Biochemist: A tyrosine sits amid the helical binding face of this target, a four helix bundle protein from the Bacteroidota/Chlorobiota group.

The target sequence is MAKYERFEDLPVWQHAIRIGVRIYGLVDSEKLAKDYRAKDQLVGSAISISNNIAEGFEYNRNRQFIRYLEIAKGSAGELRSQHFLLLSAGKIDEEIYQENYLDLVDFSSELKGFVKYLSEFEDRKKKGD

The starting minibinder is SEEEEDFELYLEATGLAHQLFLVVEEGGDKEEAEKLIREIIKRAKKIKNKKRRKFLKRLVRFLIRQMGGLEDLEEALDAVSDDDDD

Structural biologist: All structures and outcomes here are computed, so better and worse reflect predictions rather than measured affinities.

Biochemist: The first variant makes K51A, R52K and L59F in the binder's third helix. Lys51 grazes the target, Arg52 pairs with its Glu94, and Leu59 rests on its Tyr101, Leu102 and Val105. What happens?

Structural biologist: Predicted affinity falls sharply. Lys52 keeps the salt bridge and Phe59 has the same neighbors, so the contacts leave the loss unexplained.

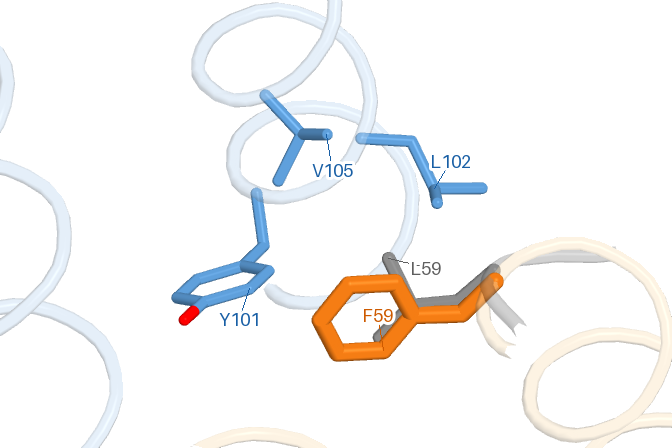
L59F beside target Tyr101, Leu102 and Val105, with the old side chain gray, the new one orange and target residues blue. Throughout, dashed lines are the polar contacts of just the one model drawn; the text follows the consensus of the predictions, so the two can differ.

Biochemist: What about V24S in the first helix, where valine just brushes target Lys112?

Structural biologist: Predicted binding is essentially unchanged. Serine stays equally peripheral, and the start remains the working design.

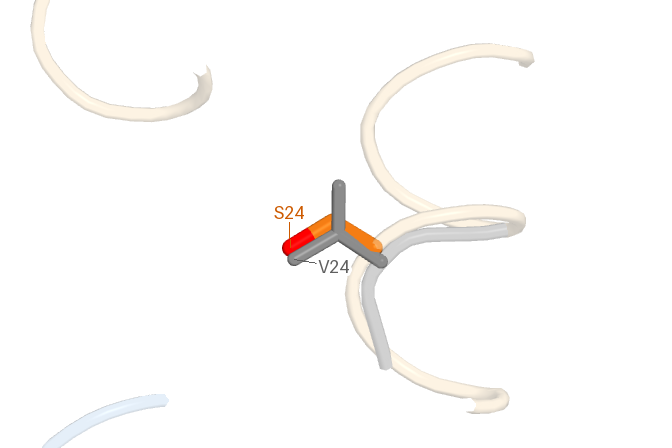
V24S, with no target residue near enough to draw.

Biochemist: In the same helix, Phe7 lies against target Leu87. What does F7R do?

Structural biologist: It is expected to help, and joins the working design. Arginine hydrogen-bonds to the backbone of target Leu87 and Ser88, which probably anchors it better than the ring's packing did.

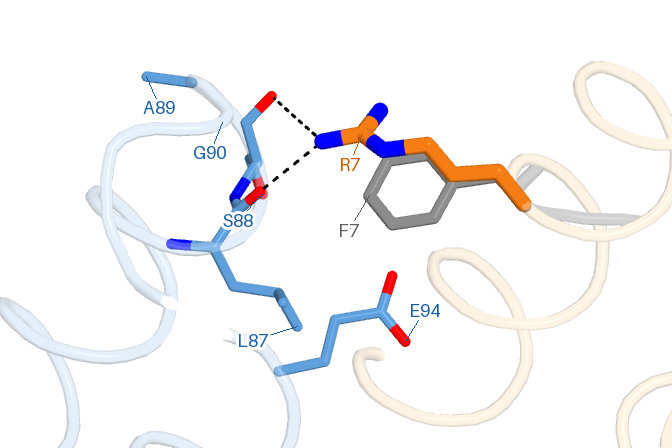
F7R near target Leu87, Ser88 and Glu94.

Biochemist: And Q66M in the third helix, where glutamine hydrogen-bonds to target Ser109?

Structural biologist: That is computed to be neutral and is not kept. Methionine packs against Ser109 instead, apparently an even trade.

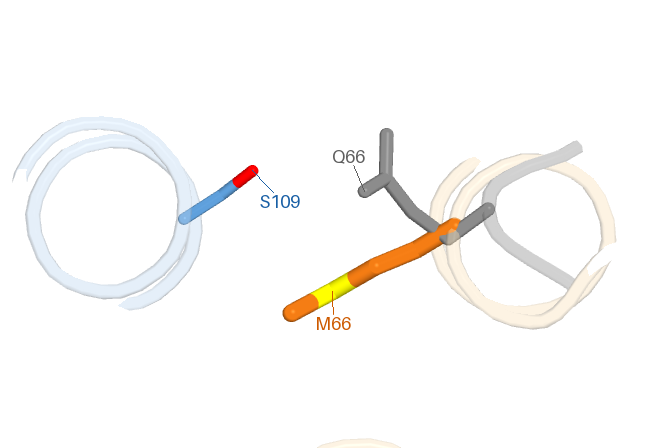
Q66M beside target Ser109.

Biochemist: Next, Q66M comes with T14A and F62K. Thr14, in the first helix, touches target Phe84 and Tyr97, while Phe62, in the third, covers target Val105 and Ser109.

Structural biologist: This variant is predicted to bind better and becomes the working design. Ala14 retains Phe84, Met66 meets Val105 and Ser109, and Lys62 lies along target Leu102 and forms a salt bridge with Asp106. That charge pair plausibly contributes, though this variant does not isolate it.

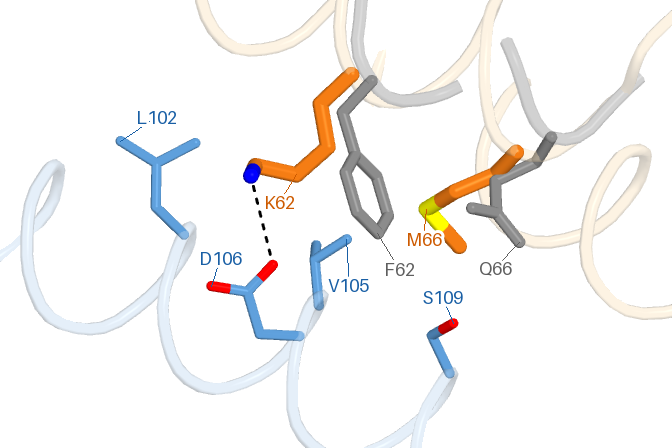
F62K and Q66M with target Leu102, Val105, Asp106 and Ser109.

Biochemist: How do K51R, R52L, F55Q and L59S fare? Lys51 is marginal, Arg52 pairs with target Glu94, and Phe55 and Leu59 together cover target Tyr97, Gln98, Tyr101 and Leu102.

Structural biologist: They are computed to be strongly unfavorable. The binder cannot be placed reliably, so its new contacts are unknown. Turning two hydrophobic residues polar while removing a charge partner may undo this helix's grip.

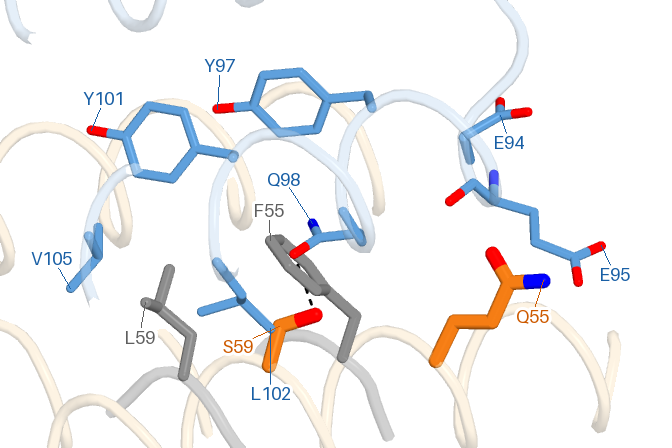
F55Q and L59S with target Tyr97, Gln98, Tyr101 and Leu102.

Biochemist: Then come A14I, F21L and E25R in the first helix. On the target, Ala14 touches Phe84; Phe21 spans Arg80, Val105 and Ser108; and Glu25 pairs with Lys73 and Arg80.

Structural biologist: Predicted affinity drops steeply. Ile14 adds target Tyr97, but Leu21 reaches only Arg80, and Arg25 faces two positive residues. Repulsion in place of attraction is a likely contributor.

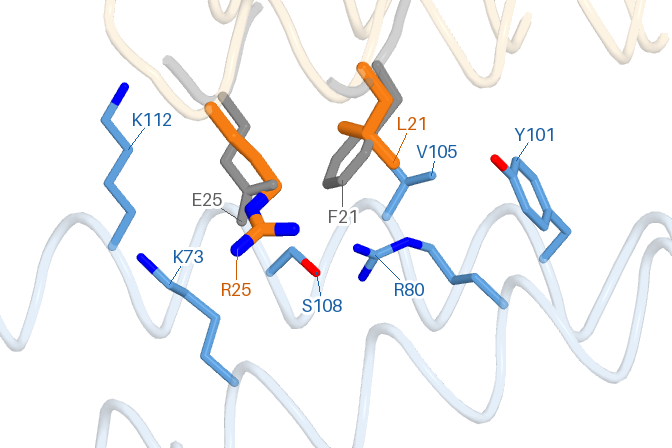
E25R and F21L near target Lys73, Arg80, Val105 and Ser108.

Biochemist: What of Y10M, G27H and L63W? Tyr10 contacts target Leu87 and Glu94 and hydrogen-bonds to Gln98. Gly27, in a loop, and Leu63, in the third helix, hardly reach the target.

Structural biologist: The combination is expected to hurt considerably. Trp63 gains target Val105, but His27 finds no lasting partner and Met10 only skims the surface. Losing the ring at position 10 may loosen the first helix's hold.

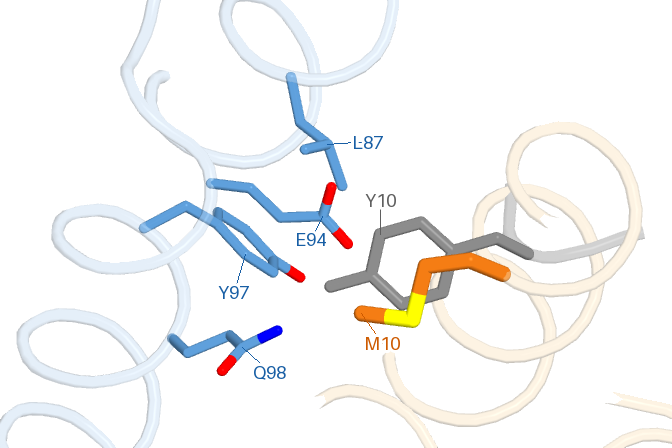
Y10M among target Leu87, Glu94, Tyr97 and Gln98.

Biochemist: And L11I, H18D and F55R? On the target, Leu11 touches Leu87 and Ser88, His18 leans on Arg80, and Phe55 covers Tyr97, Gln98 and Leu102.

Structural biologist: Predicted affinity holds level, so the working design stays. Ile11 meets target Phe84 and Leu87, Asp18 pairs with Arg80 and hydrogen-bonds to Tyr101, and Arg55 pairs with Glu94. New polar contacts may offset the lost aromatic packing.

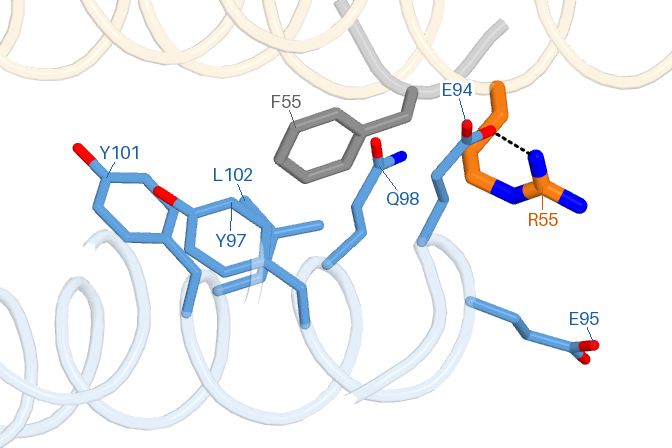
F55R near target Glu94, Glu95, Tyr97 and Gln98.

Biochemist: What does L59N do alone, given that leucine sits against target Tyr101 and Leu102?

Structural biologist: It is predicted to bind worse. Asparagine touches both, but its polar amide probably suits that hydrophobic patch less well.

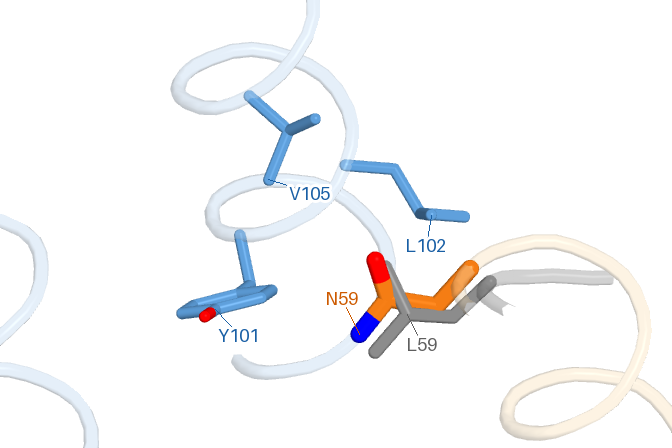
L59N beside target Tyr101, Leu102 and Val105.

Biochemist: How about Y10F, H18D and L22D? Tyr10 hydrogen-bonds to target Gln98, while His18 rests on target Arg80 and Leu22 grazes it.

Structural biologist: There is little predicted change, and none is adopted. Phe10 keeps its packing without the hydrogen bond, and both aspartates pair with Arg80. The cost of stripping water from neighboring charges may cancel their benefit.

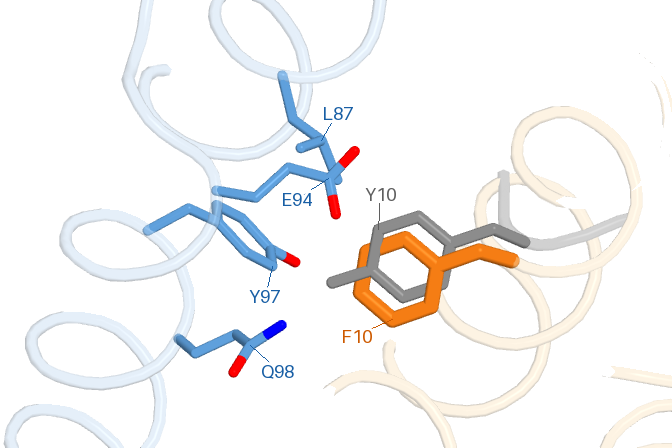
Y10F with target Leu87, Glu94, Tyr97 and Gln98.

Biochemist: Ala14 touches only target Phe84. What happens with A14W?

Structural biologist: Predicted affinity falls. Tryptophan adds target Leu87, Tyr97 and Tyr101, but binder Tyr10 loses Leu87 and binder Phe55 loses Tyr97. The large ring seems to crowd out its neighbors.

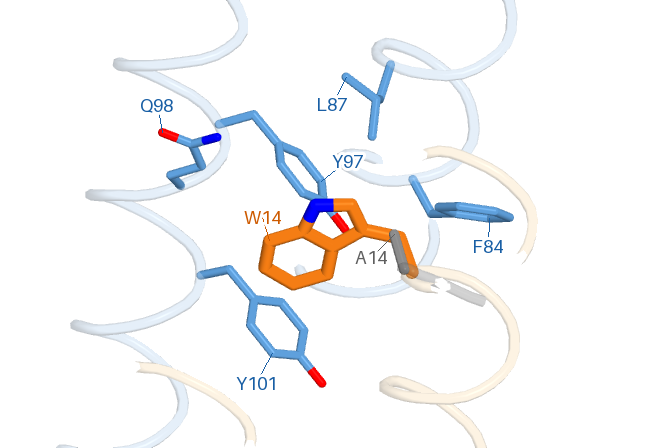
A14W among target Phe84, Leu87, Tyr97 and Tyr101.

Biochemist: And K62H, where lysine lies on target Leu102 and pairs with Asp106?

Structural biologist: This replacement is computed to be unfavorable. Histidine touches target Val105 and hydrogen-bonds to Asp106, but being shorter and mostly uncharged, it probably cannot make up for the salt bridge.

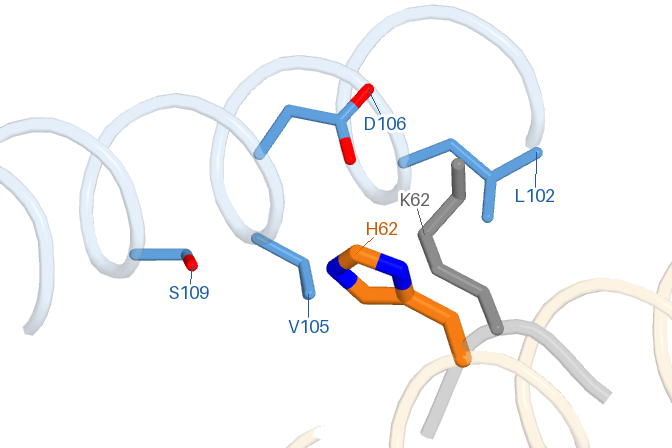
K62H near target Leu102, Val105 and Asp106.

Biochemist: Another variant combines Y10F, K46R, K62H and M66K. Tyr10, Lys62 and Met66 engage target Gln98, Asp106 and Ser109 respectively, while Lys46, in the second helix, has no stable partner.

Structural biologist: It is predicted to bind much worse. Phe10 loses its hydrogen bond, Arg46 stays uninvolved, His62 scarcely reaches Asp106, and Lys66 hydrogen-bonds to Ser109 but leaves target Val105. The missing salt bridge probably explains only part of this.

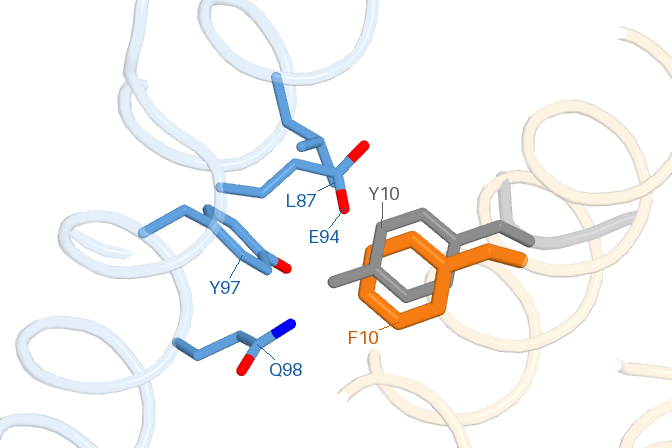
Y10F beside target Leu87, Glu94 and Gln98.

Biochemist: What about R7M, Y10Q and L11F? All three original residues contact target Leu87, and Arg7 and Leu11 also reach its Ser88.

Structural biologist: Together they are expected to hurt badly. Met7 brushes target Glu94, Gln10 hydrogen-bonds to it, and Phe11 retains only Ser88. None now holds Leu87, suggesting that covering this leucine matters.

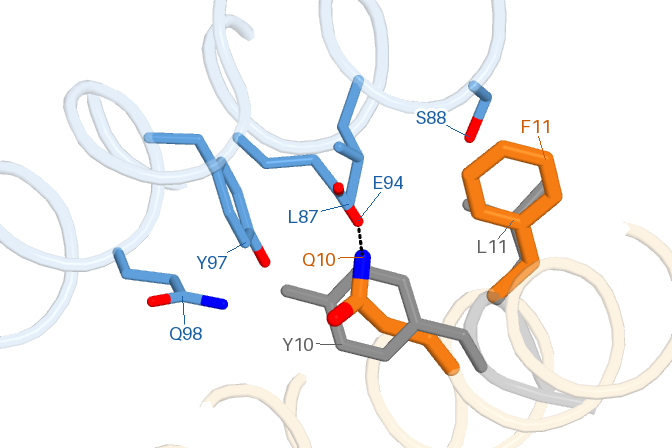
Y10Q and L11F near target Leu87, Ser88 and Glu94.

Biochemist: And R52Y, F55A and L59F? Arg52 pairs with target Glu94, while Phe55 and Leu59 share the patch around target Tyr97 and Leu102.

Structural biologist: Predicted affinity falls a long way. Tyr52 trades the salt bridge for a hydrogen bond, and Ala55 nearly loses contact. Phe59 spreads across the patch, apparently without compensating.

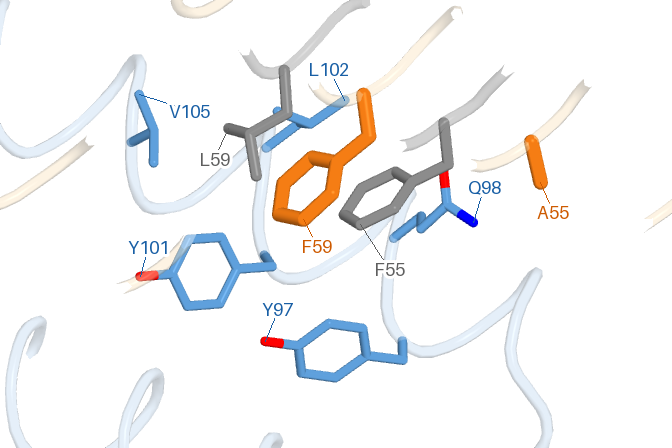
L59F and F55A with target Tyr97, Gln98, Tyr101 and Leu102.

Biochemist: What do Y10F, L11I, F21D and L22I give? On the target, Tyr10 and Leu11 share Leu87, Phe21 spans Arg80, Val105 and Ser108, and Leu22 skims Arg80.

Structural biologist: Predicted affinity rises, and all four enter the working design. Phe10 packs against target Leu87, Glu94 and Gln98, Ile11 adds target Phe84, and Ile22 makes no consistent contact. Asp21 pairs with Arg80 and hydrogen-bonds to target Tyr101. Better charge matching and packing could both contribute, but their shares cannot be separated.

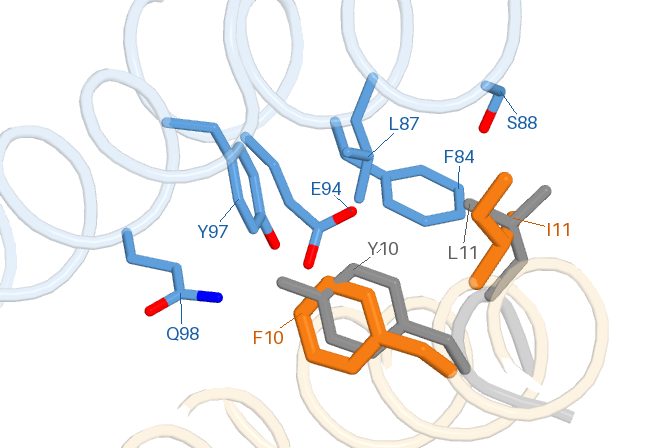
Y10F and L11I among target Phe84, Leu87, Ser88 and Gln98.

Biochemist: Which design comes out best overall?

Structural biologist: That one, carrying F7R, Y10F, L11I, T14A, F21D, L22I, F62K and Q66M. It is predicted to bind far better than the start, with a confidently modelled interface.

Its sequence is SEEEEDRELFIEAAGLAHQLDIVVEEGGDKEEAEKLIREIIKRAKKIKNKKRRKFLKRLVRKLIRMMGGLEDLEEALDAVSDDDDD

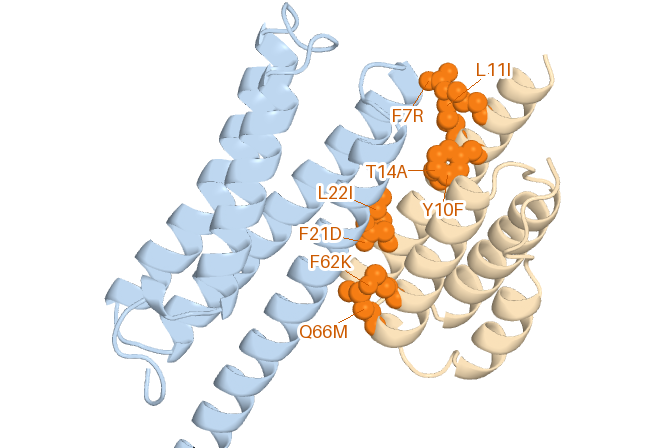
The final complex, with the target pale blue, the binder pale orange and side chains that differ from the start as orange spheres.

Biochemist: So what does this target want from a binder?

Structural biologist: The predictions favor two helices with hydrophobic centers and matched charges around them. On the binder's first helix, that means an aromatic ring at 10, an aliphatic residue at 11 and a small one at 14, covering target Phe84 and Leu87. Arginine at 7 is preferred to phenylalanine, though its backbone contacts thin out in the final design. On the third helix, Phe55 and Leu59 cover target Tyr97, Tyr101 and Leu102.

Around these, the predictions favor acidic residues at 21 and 25 facing target Arg80, arginine at 52 facing target Glu94, and lysine at 62 facing target Asp106. Single replacements argue against tryptophan at 14, asparagine at 59 and histidine at 62. Combined replacements warn, less conclusively, against a positive charge at 25, losing the ring at 10, alanine or glutamine at 55, and phenylalanine at 59.